User: What surface does this 72-residue minibinder cover on its target, a HIT domain-containing protein?

Target: MIKNGENQYFVKELETGYVVLGDHQYFKGYTIFLCKQHKSELFELENSFKLKFLEEMSLVGEAVYKAFDAEKINYELLGNGDSHLHWRLFPMIAGDIENYGNKGKGPVWCYPMELMYSDSNRPSTTELNALKEKLKTEINKF

Starting binder: RNYSRAIVERGEAIAREVARELLRELGESDSELENAEIEIDYIHLHGYTEEGVLILIFIRFKGEEYAFYRQV

The two are predicted to dock like this:
Amino acid sequence: MIKNGENQYFVKELETGYVVLGDHQYFKGYTIFLCKQHKSELFELENSFKLKFLEEMSLVGEAVYKAFDAEKINYELLGNGDSHLHWRLFPMIAGDIENYGNKGKGPVWCYPMELMYSDSNRPSTTELNALKEKLKTEINKF
Amino acid sequence: RNYSRAIVERGEAIAREVARELLRELGESDSELENAEIEIDYIHLHGYTEEGVLILIFIRFKGEEYAFYRQV
């Protein structure tokens, strides 16, 4: 079977999507789940695929929660810019955004995008590989 | 759209290569490429730059659908 191309942030291929770490890890364990169908809205998905996609997204969220000791996952399905169906999963821990809205409780959008995507939050290769293995270990328990 | 001409051209070239590879794995000649429908979706890994652009490549050929993912 044809292999997917190399990408240093790739973690695992599931039935309905690809699990990829974000390239900025301020929220350690920030993960993206990319739908394997060319669709922009959940209601465009055939029902059995849609239910499996939502199930797998939830399982990935649990794996992220456990792998990175999160206190809460923020699940984003937005798509105003990049319209392809993809979930962004942000593991939140108390104190991460203490000086920002809602008394530091979030949600994730209370934290400035420019800070989250600063170069200082890009993981080294060694750190990236460790993050990938932690997440992959939890995903493989399903 | 949200992506430079260079990124789009590179993405299209990558998708065409993937389609050729798929066809070879299926035992088809390269001439069958004209009969493959290729769709590309683009995702930023981060919201400010095109350094971390991923593409999802969807190929429909002879009633079957295939999905791939690459970095641009």

Advisor: It covers a strand surface bearing the target's Tyr18, Leu34 and His86, loops carrying His38, Asp82 and His84, the amino terminus, and a helical patch around Tyr117. All structures and outcomes here are computed, not measured.

User: What does mutating the binder's leucine 22 to arginine do?

Advisor: Computed binding goes down sharply. This helix leucine rests against the target's Ile2, and the mutant has no reliably predicted placement. A charge probably suits that nonpolar contact poorly.

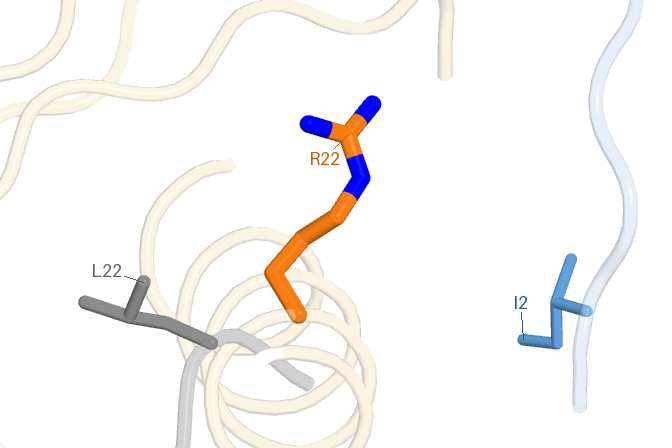
Leucine 22 to arginine beside target Ile2, with the old side chain gray, the new one orange and the target blue. The close-ups each come from a single predicted structure, whose polar contacts are dashed; some don't hold up in repeat predictions, and the text doesn't count them.

User: And glutamate 39 to serine with phenylalanine 58 to tyrosine?

Advisor: The pair underperforms the start in silico. Both sit on strands. Serine still touches target His38, while tyrosine gains a hydrogen bond to the target's Cys35 backbone but loses contact with its His84. That loss may matter, though either mutation could be responsible.

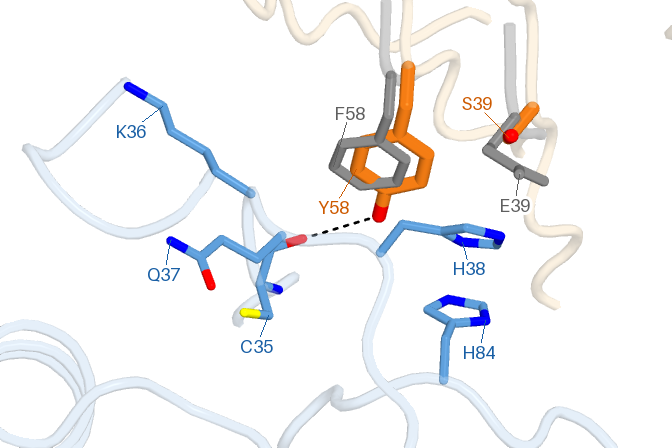
Phenylalanine 58 to tyrosine and glutamate 39 to serine, near target Cys35, His38 and His84.

User: Asparagine 2 to glutamine with glutamate 25 to tryptophan?

Advisor: The calculation strongly disfavors them. The loop asparagine hydrogen-bonds to the target's backbone at Gly81, and the helix glutamate does so at Met1 and Ile2. Larger side chains may not fit, but the mutant's placement is too uncertain to tell.

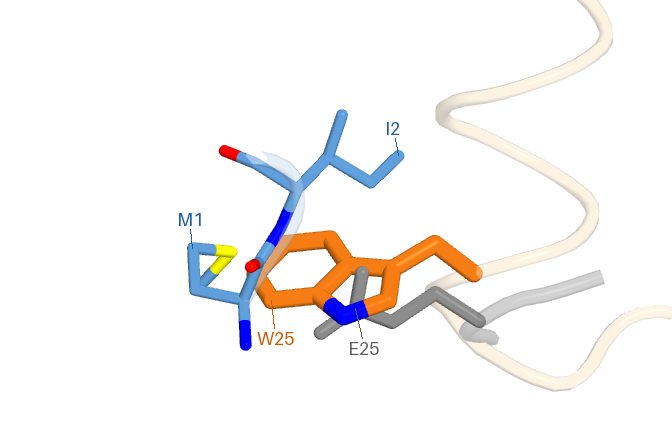
Glutamate 25 to tryptophan, overlaid on the earlier design's pose, beside target Met1 and Ile2.

User: What about histidine 44 to serine with alanine 67 to threonine?

Advisor: Computed binding is about level, so the start stays. On the first strand, serine gives up histidine's side-chain contacts with target Asp82 but keeps backbone hydrogen bonds to Asp82 and Arg88. On the third, threonine adds packing against target Tyr18.

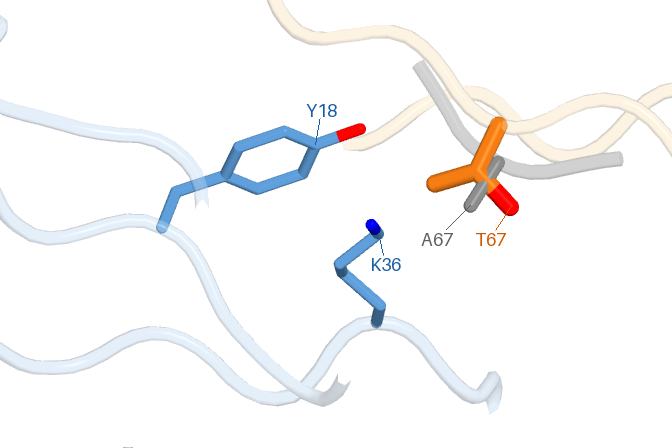
Alanine 67 to threonine beside target Tyr18 and Lys36.

User: Glutamate 39 to glutamine with phenylalanine 68 to leucine?

Advisor: This mutant is computed to be roughly neutral. Glutamine adds a hydrogen bond to target His38. Strand position 68 still touches target Ile2 but loses its backbone bond to target Tyr18, so the changes may offset each other.

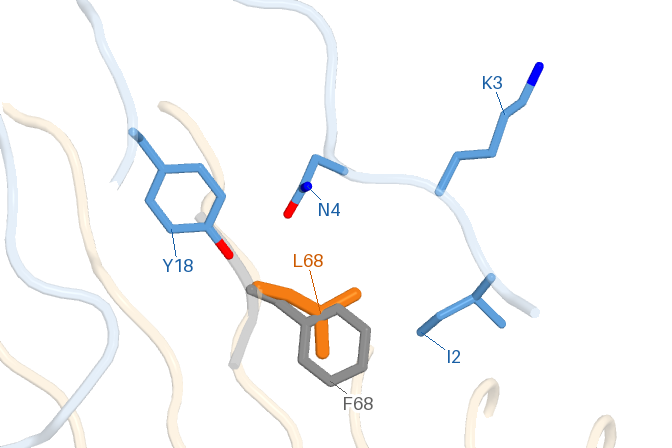
Phenylalanine 68 to leucine near target Ile2 and Tyr18.

User: Tyrosine 3 to arginine with phenylalanine 58 to leucine?

Advisor: That is computed to be highly unfavorable, with no dependable bound arrangement. The loop tyrosine hydrogen-bonds to target Asp82, and the phenylalanine lies against target Lys36, Gln37, His38 and His84. Losing either ring could explain the drop.

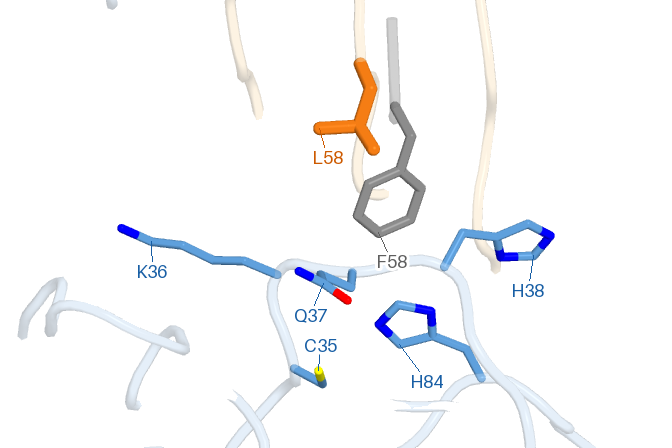
Phenylalanine 58 to leucine among target Lys36, Gln37, His38 and His84.

User: How about histidine 44 to serine with histidine 46 to serine?

Advisor: Computed binding goes up, making this the best design so far. Loop position 46 trades a hydrogen bond to target Asp23 for a backbone bond to target Tyr117, and the binder's Leu45 newly reaches target Tyr30 and Ile32. Smaller residues may let the loop settle. Ser44 also appears in a neutral pair, which points toward Ser46 without isolating it.

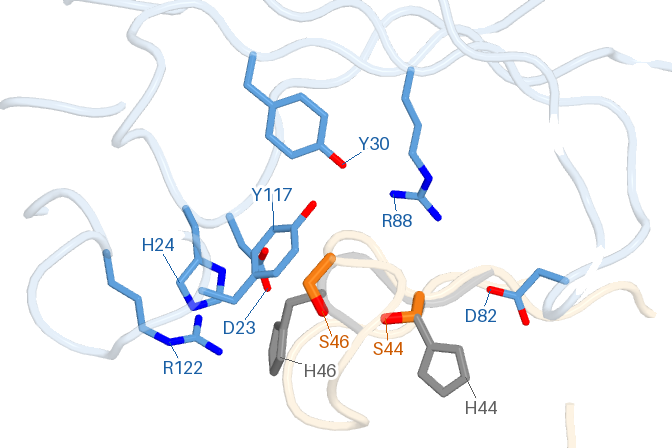
Histidines 44 and 46 to serine, near target Asp23, Tyr30, Asp82, Arg88 and Tyr117.

User: On that design, glutamate 25 to alanine with alanine 67 to valine?

Advisor: The calculation favors the pair, and both carry forward. The glutamate by now only grazes target Met1, and alanine makes no lasting contact. Valine keeps the backbone bond to target Tyr18 and adds nonpolar packing against it, a plausible but unseparated contribution.

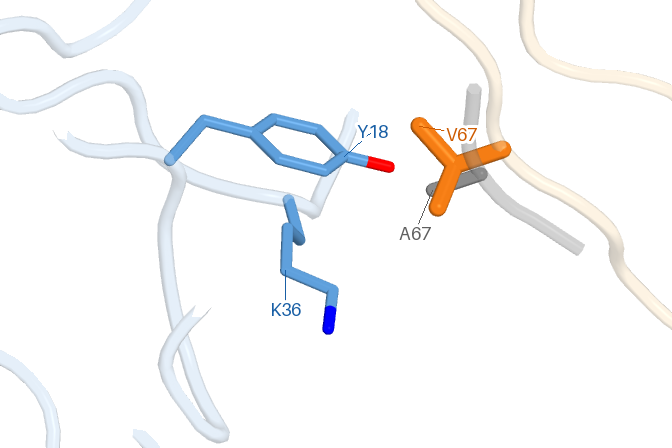
Alanine 67 to valine beside target Tyr18 and Lys36.

User: Leucine 45 to lysine with phenylalanine 68 to histidine?

Advisor: This underperforms the best design so far in silico. Lysine forms a salt bridge with target Asp23, but its loop loses backbone bonds to target Tyr30, Arg88 and Tyr117. Histidine loses phenylalanine's contact with target Ile2. The charge pair apparently cannot repay those losses.

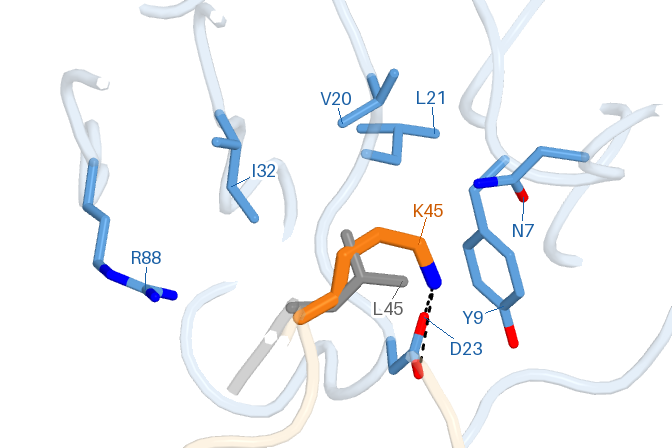
Leucine 45 to lysine near target Val20, Asp23, Ile32 and Arg88.

User: Alanine 25 to phenylalanine with aspartate 41 to phenylalanine?

Advisor: Computed binding goes far down, and no trustworthy complex emerges. The strand aspartate hydrogen-bonds to target His38 and His84, which a phenylalanine ring cannot do. Bulk at binder position 25 may also hurt, as in the tryptophan mutant.

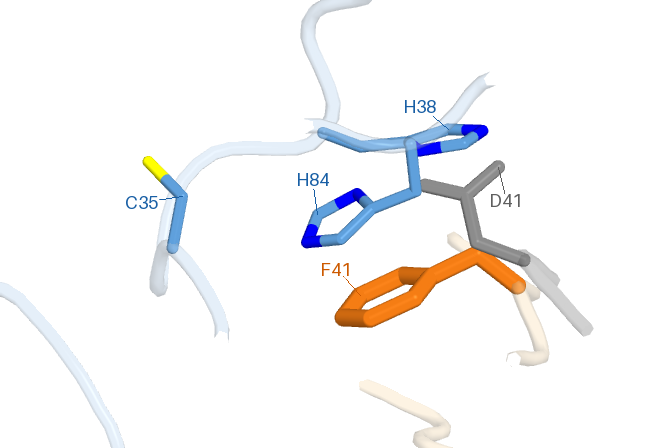
Aspartate 41 to phenylalanine beside target Cys35, His38 and His84.

User: And glutamate 39 to asparagine with aspartate 41 to serine?

Advisor: The calculation shows little difference, and neither is kept. Asparagine still touches target His38, and serine preserves the hydrogen bonds to both target histidines. This suggests that position 41 needs a small polar group more than a charge.

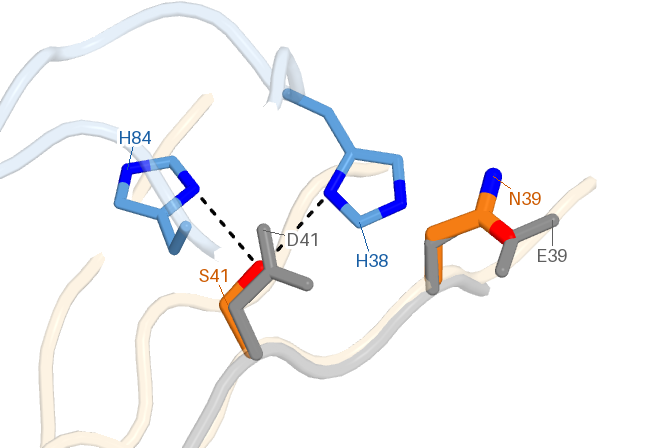
Aspartate 41 to serine and glutamate 39 to asparagine, beside target His38 and His84.

User: What does leucine 45 to proline do?

Advisor: Computed binding holds about steady, and leucine stays. Proline loses packing against target Tyr9 and Ile32 but retains the backbone bonds to target Tyr30 and Arg88. Since the lysine mutant loses those bonds, backbone geometry may be what counts here.

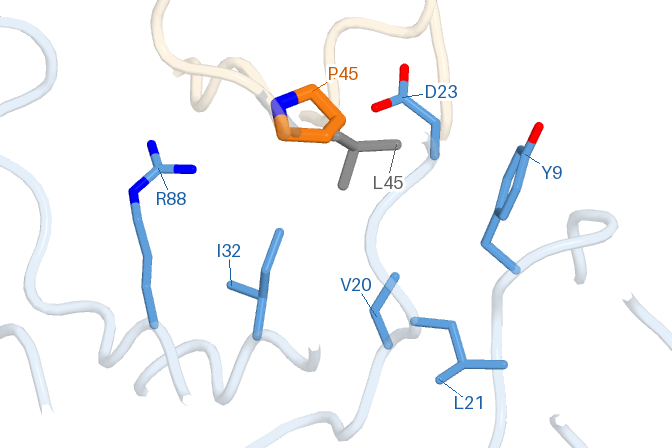
Leucine 45 to proline near target Tyr9, Asp23, Ile32 and Arg88.

User: Glutamate 39 to glutamine with serine 46 to glutamine?

Advisor: The mutant is disfavored by the calculation. Gln39 again bonds to target His38, as in its earlier neutral pairing. Gln46 reaches target Asp23 and His24 but loses the backbone bond to target Tyr117, while the binder's Tyr48 loses contact with target Glu114 and Tyr117. A longer side chain may displace the loop.

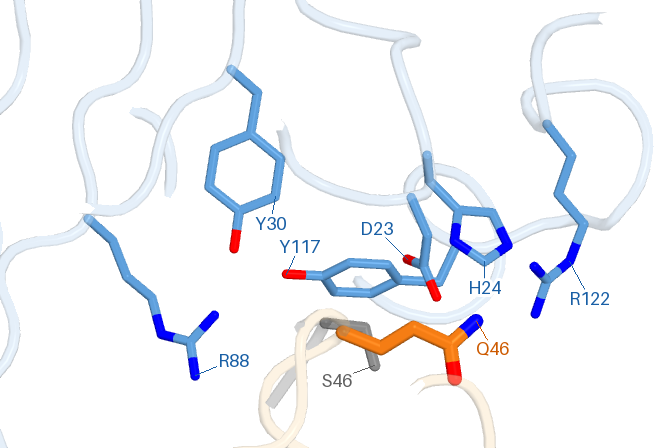
Serine 46 to glutamine near target Asp23, His24 and Tyr117.

User: Isoleucine 43 to glutamine?

Advisor: It is computed to be unfavorable. This strand isoleucine nestles against target Leu34, His84 and His86. Glutamine adds hydrogen bonds to target Asp82 and His86 but leaves His84. Those bonds probably fail to cover the cost of burying a polar amide.

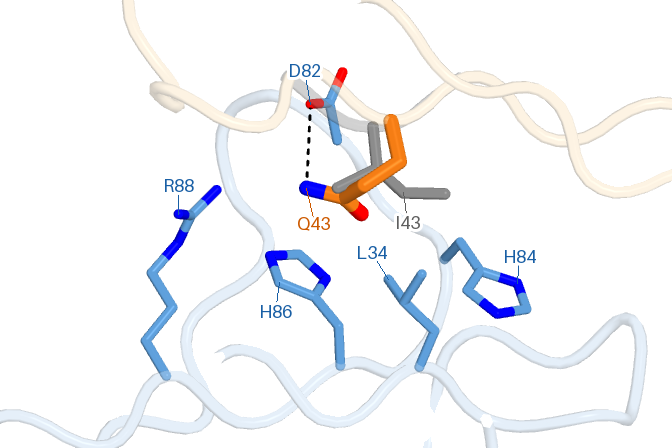
Isoleucine 43 to glutamine among target Leu34, Asp82, His84 and His86.

User: Phenylalanine 58 to threonine with tyrosine 69 to phenylalanine?

Advisor: Computed binding goes down. Threonine merely brushes target His38, giving up the ring's broad contact. On the third strand, Phe69 exchanges target Asn7 for Val20 and Leu34. The lost packing at 58 seems the likelier cause.

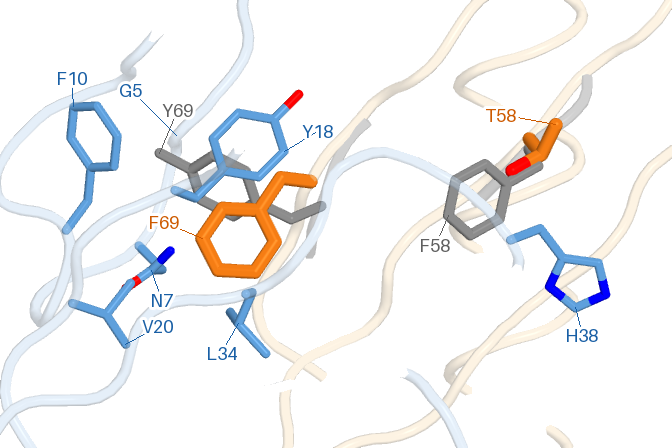
Tyrosine 69 to phenylalanine and phenylalanine 58 to threonine, near target Tyr18, Val20, Leu34 and His38.

User: Tyrosine 69 to leucine?

Advisor: It outperforms the best design so far in silico and is kept. Tyrosine touches target Asn7, Phe10 and Tyr18, whereas leucine meets Tyr18 and Leu34. The binder's Leu56 also regains target Leu34, and its Gln71 bonds to the target's Gln8 backbone. A compact nonpolar residue may let the sheet sit closer.

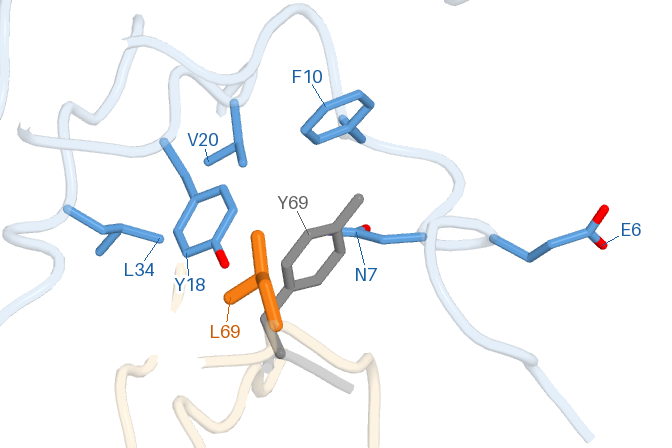
Tyrosine 69 to leucine near target Asn7, Phe10, Tyr18 and Leu34.

User: Glutamate 50 to aspartate?

Advisor: Computed binding is essentially unchanged, so glutamate stays. Neither residue makes sustained contact with the target from this loop, which probably explains the indifference.

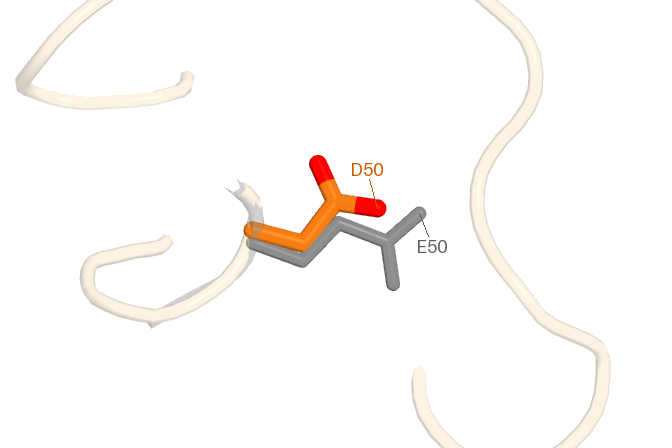
Glutamate 50 to aspartate, with no target residue near enough to draw.

User: Which design is best overall?

Advisor: The one carrying Ala25, Ser44, Ser46, Val67 and Leu69, which far outperforms the start in silico and has a confidently predicted interface.

Its sequence: RNYSRAIVERGEAIAREVARELLRALGESDSELENAEIEIDYISLSGYTEEGVLILIFIRFKGEEYVFLRQV

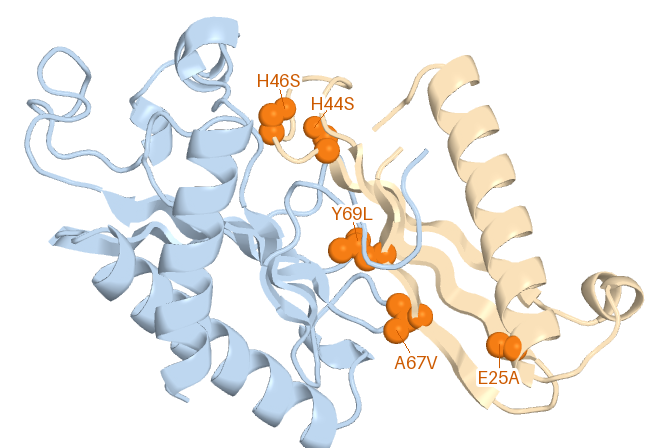
The final complex, with the target pale blue, the binder pale orange and side chains that differ from the start as orange spheres.

User: What does this target want from a binder?

Advisor: The predictions favor nonpolar strand residues, the binder's Ile43, Leu56, Val67 and Leu69, over the target's Tyr18, Leu34 and His86 patch. Beside target His38 and His84, they favor phenylalanine at 58 and a small hydrogen-bonding residue at 41. Serines at 44 and 46, with leucine or proline between them, suit backbone bonding to target Tyr30, Asp82, Arg88 and Tyr117, while the binder's Tyr48 covers the helical patch.

They disfavor arginine at binder position 22 and glutamine at 43. Paired mutations also caution against bulky aromatics at 25 or 41, lysine at 45, glutamine at 46, and replacing Tyr3 or Phe58. An added hydrogen bond or salt bridge tends not to improve computed binding when it costs existing packing or backbone bonds.